Q: What is the target, and where is the binder meant to sit?

A: The target is PYK22_02416, a bacterial protein of the UPF0235 family. The site consists mostly of strands and loops, with many arginines alongside valines, alanines and prolines. Every structure and binding outcome here is predicted, not measured.

Q: The target sequence is: MIRFTERAGDLLFEVRVVPRAARSRIVGEQAGALRVQLAAPPVDGAANEELVRVLAEALGVSPSAIEIVRGEKSRVKQIRVRGFDGGEKLQRLAASNARR

The starting design, an 88-residue minibinder, is: SKWRLTIEKEAPMTPEQKAKFDGALASFHQALSEVPDEDVMDVFDDFTGDMLDIFEADMYGYDRKFDKKKGVFTLEVKGQKVRFERID

This is the structural model for those sequences.
């Protein structure tokens, strides 16, 4: 299950990214973090922009609602989604996108 | 398709890393036999993620190649090198 925190209407959770993937997609859960593949080079700006796009689409929020609050240069990142109380949607995304 | 797995280089591993590595190899080897050839890159991307996590590598800590026409995939993470080769 994804570990998340709800704080003043915001949702905070961790992601683990794999850059240079063939295509961008959410691929499940690992160690409480959402696992995401990115079709972007491991240059911080490109991978981070693609991550924001992928999460915004999956959660149904504006990209402007998504902030990487920690780990901008790391494979493990902490995400804040402003004004979002969809912890159950986050769990469903992780479960329904598992490939194995 | 059927794929042959080869370990081309072997890095030192803790027993925990070894167990995770062996499990990942078996799981992804089987997954390759179960997907259409046009989808094998999804399997290789998943395997890449597992290798990065097992060896605690960063975003730059691996060397990966896929020759789709020859059906050859190689991945090296922290001295551990694995090759998958299509044989049919």
């Amino acid at each position: 299950m994804i570990r998340f925190t709800e704080r003043a209407g915001d949702l905070l959770f961790e992601v683990r990214v794999v850059p240079r993937a063939a295509r961008s997609r959410i691929v499940g859960e690992q160690a409480g973090a959402l696992r995401v593949q990115l079709a972007a080079p491991p240059v911080d700006g490109a991978a981070n922009e693609e991550l924001v796009r992928v999460l915004a689409e999956a959660l149904g929020v504006s990209p402007s609602a998504i902030e990487i609050v920690r780990g901008e240069k790391s494979r493990v990142k902490q995400i804040r989604v402003r004004g979002f109380d969809g912890g159950e949607k986050l769990q469903r995304l992780a479960a329904s996108n598992a490939r194995r | 398709s059927k794929w042959r797995l080869t370990i081309e280089k072997e890095a030192p591993m803790t027993p925990e890393q070894k167990a995770k590595f062996d499990g990942a190899l078996a799981s992804f080897h089987q997954a390759l036999s179960e997907v259409p050839d046009e989808d094998v890159m999804d399997v290789f991307d998943d395997f890449t993620g597992d290798m990065l996590d097992i060896f605690e590598a960063d975003m730059y800590g691996y060397d990966r190649k896929f020759d789709k026409k020859k059906g050859v995939f190689t991945l090296e993470v922290k001295g551990q090198k694995v090759r998958f080769e299509r044989i049919d």

How do they meet?

A: The binder's second helix lies along the site, and the following loop and second strand extend the interface. Each candidate makes substitutions in the best binder so far, called the reference, and is compared with it.

Q: So if I change Asp42 to Asn and Met59 to Ile, does predicted binding go down?

A: Yes, it drops. In the reference, Asp42 on the second helix forms salt bridges with target Arg23 and Arg25, while Met59 in the loop nestles against target Val17, Pro19, Pro42, Lys73 and Arg75. The candidate has no reliable placement. Either the lost charge or the branched isoleucine could be responsible.

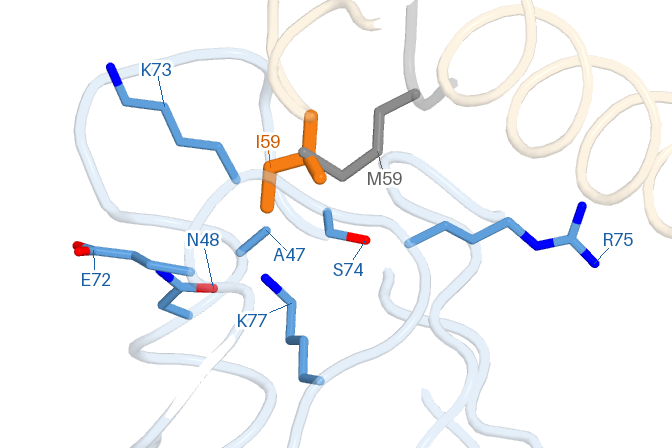
Met59 to Ile near target Lys73, Ser74 and Arg75, with the old side chain gray, the new one orange and target residues blue. Each close-up shows one of several predicted models, with close polar atoms joined by dashes; a bond that most other predictions lack is treated as absent in the text.

Q: Is predicted binding lower or higher after Phe28 to His?

A: Neither; it is essentially the same, so the reference stays. Phe28, on the first helix, has no lasting contact with the target. Histidine hydrogen-bonds to target Arg100, without evident benefit.

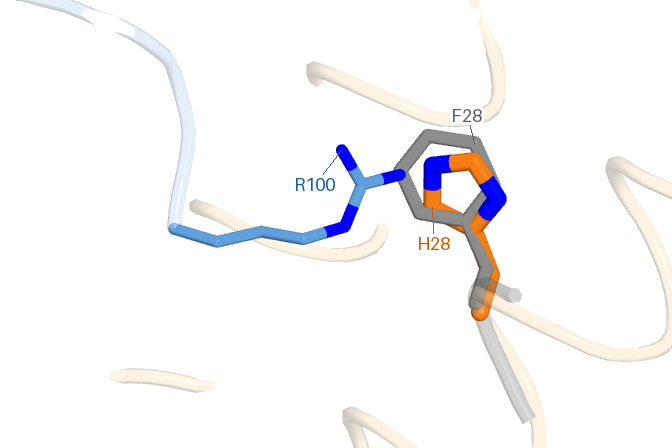
Phe28 to His, shown with target Arg100.

Q: What is the expected effect of Asp50 to Glu with Asp53 to Met?

A: They are expected to diminish binding. From the second helix, Asp50 pairs with target Arg35, and Asp53 with target Arg16 and Arg75. Lengthening one acid and removing the other may upset these salt bridges, but the candidate's position is too uncertain to tell.

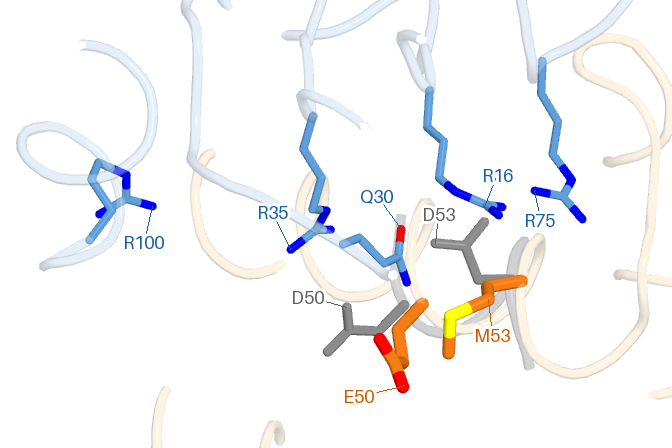
Asp50 to Glu and Asp53 to Met, with target Arg16, Gln30, Arg35 and Arg75.

Q: What is your verdict on Asp50 to Leu: a help, a hindrance, or neither?

A: A predicted hindrance. Leucine resembles aspartate in shape but has no charge to offer target Arg35. Losing that salt bridge is the likely cause, although no dependable complex emerges.

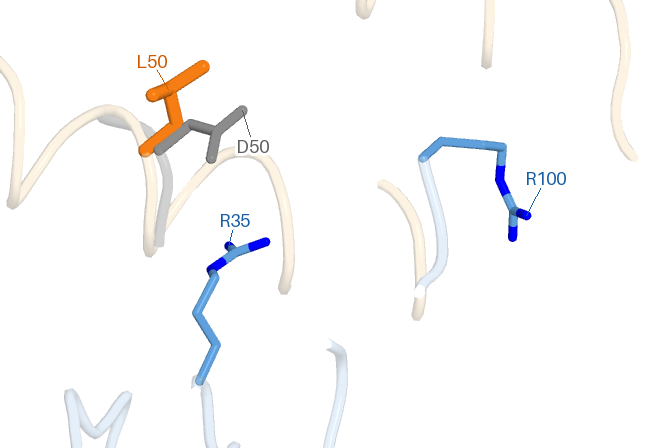
Asp50 to Leu, with target Arg35 and Arg100.

Q: Assess whether Arg64 to Lys damages binding.

A: It doesn't; predicted binding improves, and this becomes the reference. At this second-strand position, both residues hydrogen-bond to the backbone of target Arg20. Lysine's smaller charged tip may fit more easily, but the contacts don't explain the gain.

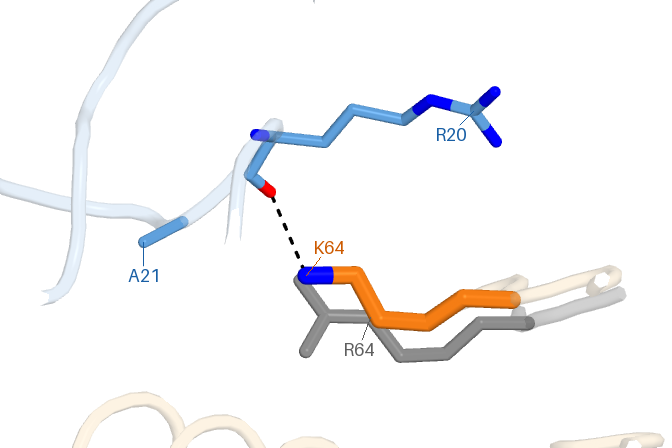
Arg64 to Lys beside target Arg20 and Ala21.

Q: If I change Asp45 to Tyr and Tyr60 to Leu, does predicted binding go down?

A: Yes, steeply. Asp45, on the second helix, rests against target Ala21 and hydrogen-bonds to the backbone of target Ala22. Tyr60 in the binder's loop leans on target Pro42. The candidate cannot be placed with confidence. A bulky ring may not fit where the small acid sits, and leucine lacks an aromatic face for the proline, but the effects cannot be separated.

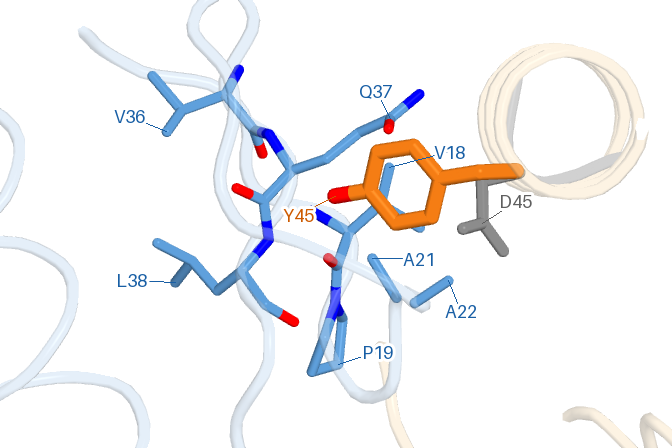
Asp45 to Tyr, laid onto the earlier design's pose, with target Val18, Ala21, Ala22 and Gln37.

Q: With Lys64 in place, is predicted binding lower or higher after Phe28 to His?

A: Higher, and His28 is carried forward. Here Phe28 only grazes target Arg99, and histidine makes no persistent contact. Elsewhere, binder Leu52 gains a backbone hydrogen bond to target Arg75, and binder Asp53 a salt bridge with target Arg35. The benefit seems indirect and dependent on context, since the same substitution is neutral in the starting design.

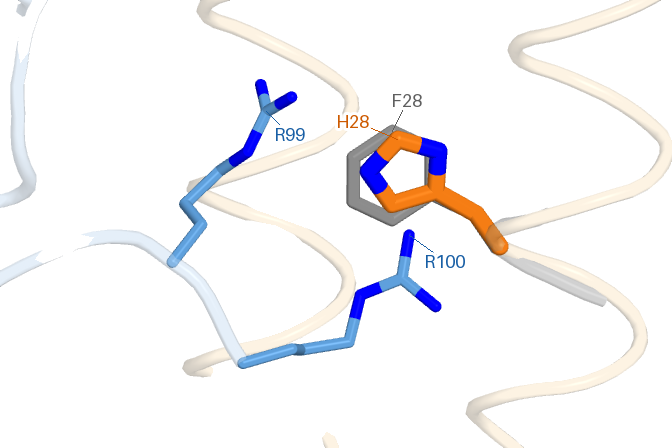
Phe28 to His, with target Arg99 and Arg100.

Q: What effect is expected from Asp63 to Leu?

A: It is expected to weaken binding. Neither residue at this second-strand position keeps in touch with the target, so the contacts offer no explanation. The aspartate might support the binder's fold or its general attraction to a positive surface.

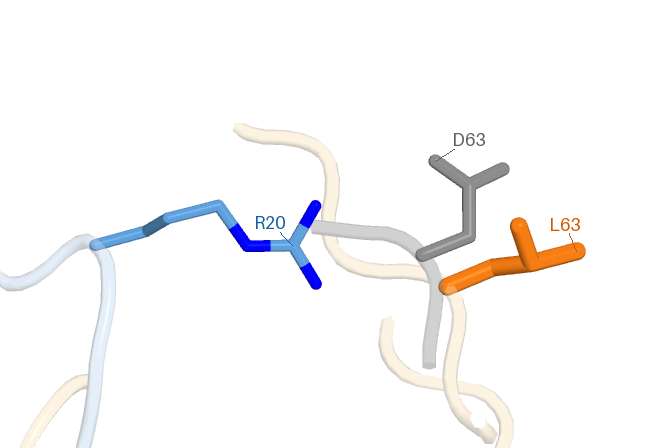
Asp63 to Leu, with target Arg20.

Q: Is Asp45 to Phe with Tyr62 to Asp a help, a hindrance, or neither?

A: A large predicted hindrance. Both original side chains hydrogen-bond to the target's backbone, Asp45 at Ala22 and the loop's Tyr62 at Pro19. No trustworthy arrangement emerges for the candidate. Again an aromatic at position 45 accompanies a large loss, but again another substitution may share the blame.

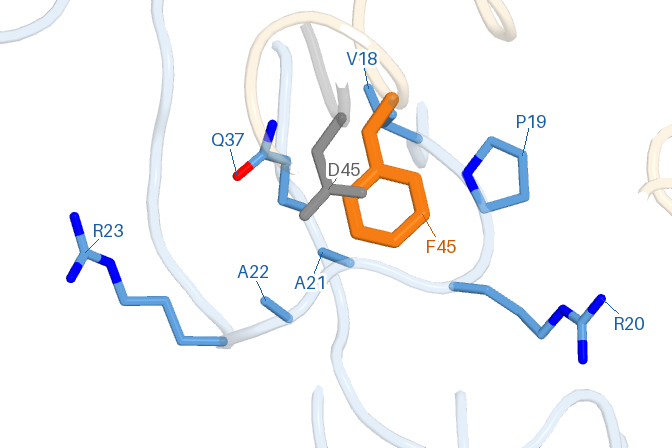
Asp45 to Phe, with target Pro19, Arg20, Ala21 and Ala22.

Q: Assess whether Leu52 to Tyr damages binding.

A: It does; predicted binding suffers. On the second helix, tyrosine retains leucine's packing and backbone hydrogen bond with target Arg75. However, binder Tyr62 loses its hydrogen bond to the backbone of target Pro19, suggesting that the larger ring disturbs the neighboring loop.

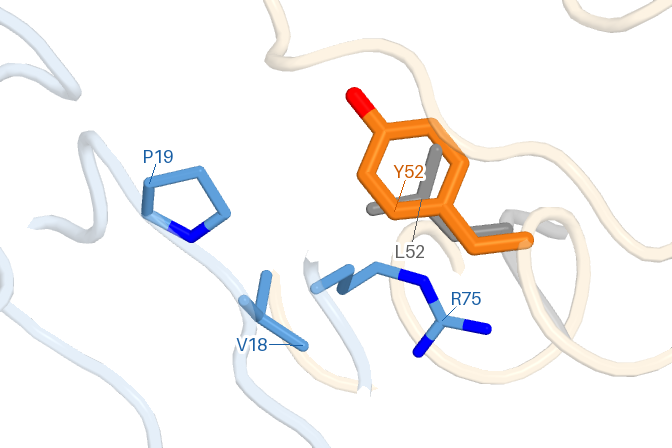
Leu52 to Tyr among target Val18, Pro19 and Arg75.

Q: If I introduce Asp50 to Gln, does predicted binding go down?

A: Yes, it falls. The salt bridge with target Arg35 gives way to a glancing contact. Binder Asp46 switches to that arginine, leaving target Arg25 and Gln37, while binder Asp39 pairs with target Arg100. The new pairings apparently don't compensate. Together with the leucine result, this suggests that position 50 needs its charge, and polarity alone is insufficient.

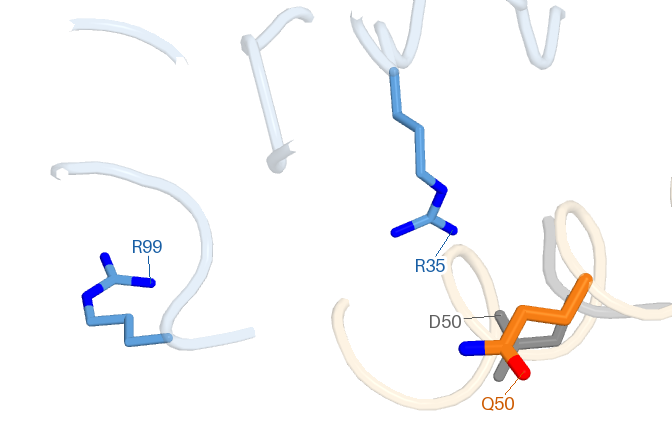
Asp50 to Gln, with target Arg35 and Arg99.

Q: Is predicted binding lower or higher after Leu52 to Phe and Ala57 to Gly?

A: Lower. Both positions keep their backbone hydrogen bonds to target Arg75, and phenylalanine even adds packing against target Val18, so the contacts don't account for the loss. The ring may fit awkwardly, or glycine may make the binder's loop too flexible.

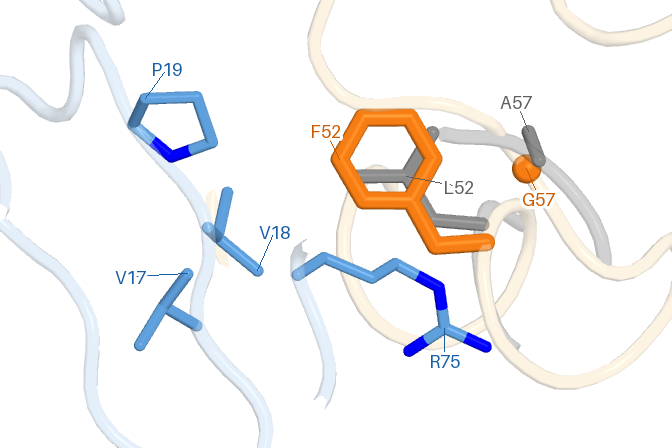
Leu52 to Phe and Ala57 to Gly, with target Val17, Val18, Pro19 and Arg75.

Q: What is the expected effect of Met41 to Glu with Tyr62 to Phe?

A: They are expected to enhance binding greatly, and both enter the reference. Glu41, on the second helix, sits against target Ala22 just as methionine does. Phe62 trades tyrosine's hydrogen bond for packing against target Pro19 and Arg20, and binder Tyr60 joins it there, while binder Met59 loses touch with target Pro42 and Ser74. Removing the hydroxyl may let the rings settle, and glutamate may suit the positive surroundings. Neither substitution can take sole credit.

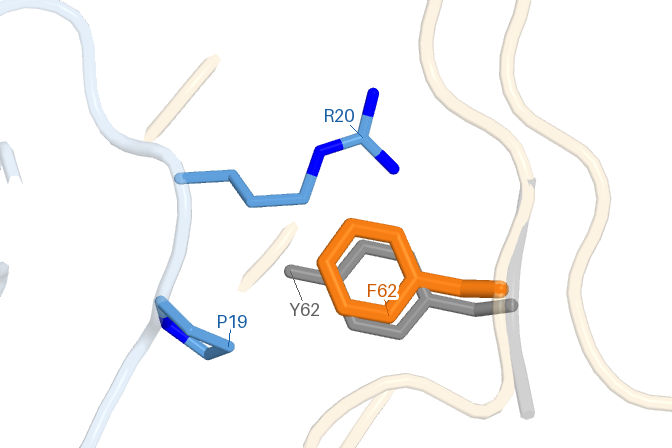
Tyr62 to Phe beside target Pro19 and Arg20.

Q: Your verdict on Lys64 to Met: help, hindrance, or neither?

A: A hindrance, by prediction. Methionine keeps the hydrogen bond from its own backbone to target Arg20 and lies against that residue, but its side chain cannot donate lysine's bond to the target backbone. That loss appears to outweigh a new backbone hydrogen bond from binder Asp46 to target Arg35.

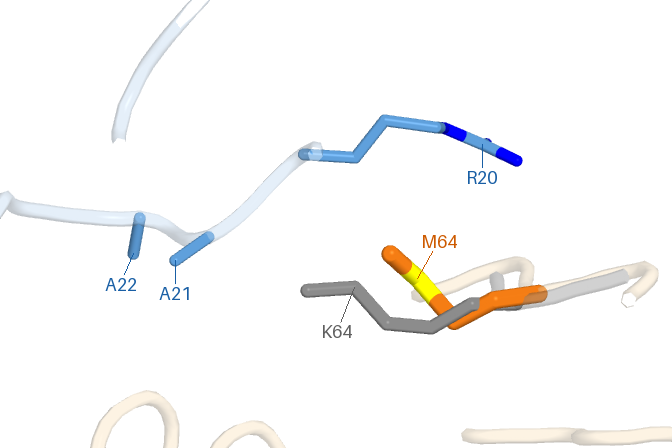
Lys64 to Met, with target Arg20, Ala21 and Ala22.

Q: Assess whether Lys64 to Asp damages binding.

A: It does; predicted binding suffers badly. Aspartate forms a salt bridge with target Arg20, but lysine's hydrogen bonds disappear. Despite some gains elsewhere, binder Tyr60 also leaves target Pro19 and Arg20, and binder Asp53 loses target Arg35. Engaging the target's backbone seems to matter more here than matching the arginine's charge.

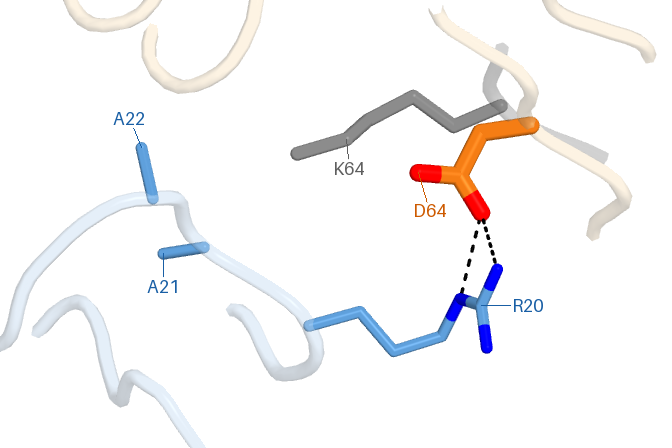
Lys64 to Asp, with target Arg20, Ala21 and Ala22.

Q: If I introduce Glu41 to Phe, does predicted binding go down?

A: Yes, it drops. Both residues touch target Ala22, but binder Tyr60 loses target Pro19 and Arg20, and binder Phe62 also loses that arginine, even as binder Met59 regains earlier contacts. The added bulk or missing charge may shift how the binder sits.

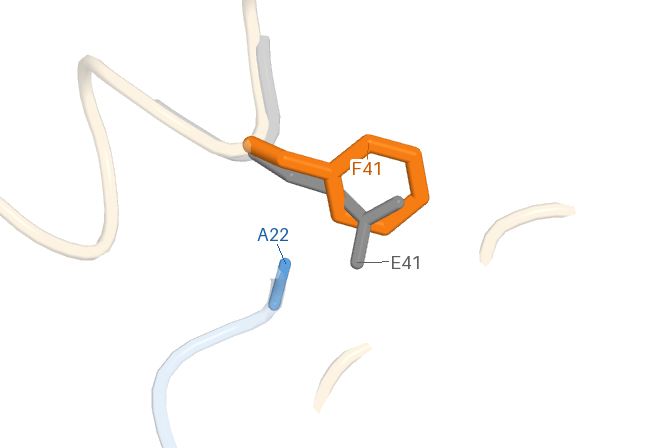
Glu41 to Phe beside target Ala22.

Q: Is predicted binding lower or higher after Asp53 to Ser and Phe62 to Met?

A: Much lower. Serine replaces salt bridges to target Arg16, Arg35 and Arg75 with a hydrogen bond to target Gln30. Methionine keeps target Pro19 but not Arg20, and binder Tyr60 loses both. Charge pairing and ring packing erode together, so their shares are unknown.

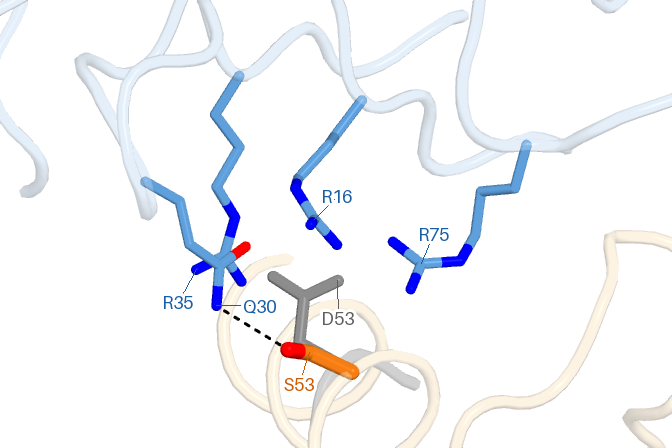
Asp53 to Ser among target Arg16, Gln30, Arg35 and Arg75.

Q: What effect is expected from Ala57 to Leu with Phe62 to Tyr?

A: They are expected to diminish binding sharply. Leu57 keeps the backbone hydrogen bond to target Arg75, but Tyr62 only brushes target Pro19 and Arg20. The binder's Asp58 gains contacts, while its Thr48 leaves target Val18 and its Leu52 loses the hydrogen bond to target Arg75. This fits a preference for phenylalanine at 62, though the larger residue at 57 could also contribute.

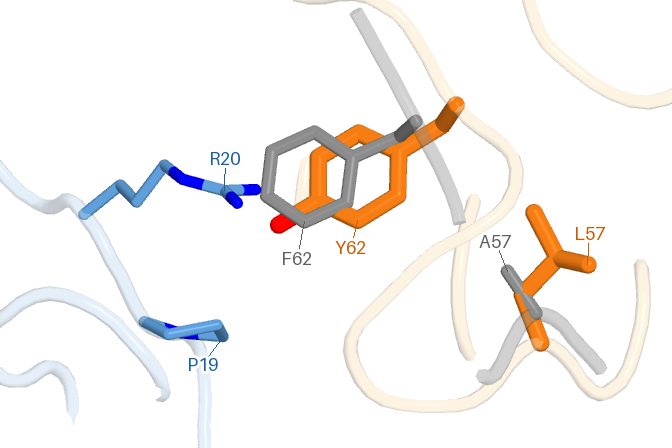
Ala57 to Leu and Phe62 to Tyr, with target Pro19 and Arg20.

Q: Which design is best overall?

A: The one combining Phe28 to His, Met41 to Glu, Tyr62 to Phe and Arg64 to Lys. It is predicted to bind far better than the start, with a confidently modelled interface.

Its sequence is: SKWRLTIEKEAPMTPEQKAKFDGALASHHQALSEVPDEDVEDVFDDFTGDMLDIFEADMYGFDKKFDKKKGVFTLEVKGQKVRFERID

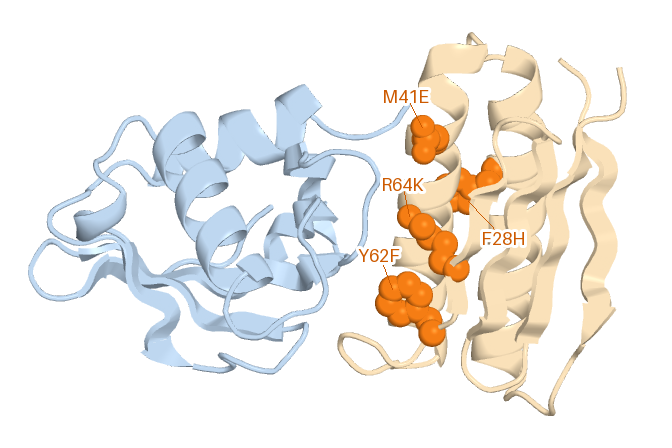
The final complex, with the target pale blue, the binder pale orange and side chains that differ from the start as orange spheres.

Q: What does this target want from a binder?

A: The predictions favor an acidic helix facing the target's arginines. Binder Asp42 pairs with target Arg23, Asp46 with target Arg25 and Arg99, Asp50 with target Arg35, and Asp53 with target Arg16, Arg35 and Arg75. Binder Asp45 holds the target's backbone at Ala22. Among these, only Asp50 has support from single substitutions.

They also favor a hydrophobic binder loop, with Met59, Tyr60 and Phe62 gathered around target Pro19, followed by Lys64 donating a hydrogen bond to the backbone of target Arg20. On the binder's helices, leucine is preferred to aromatics at 52, glutamate to phenylalanine at 41, and histidine helps at 28 with Lys64 present.

The predictions argue against neutralizing the binder's Asp50, putting leucine at 63, or placing methionine or especially aspartate at 64. Aromatics at 45 and replacements for Asp53, Ala57 or Phe62 also look unfavorable, though only from paired substitutions. A new salt bridge or a larger hydrophobic side chain is worth judging by what the rest of the interface gives up for it.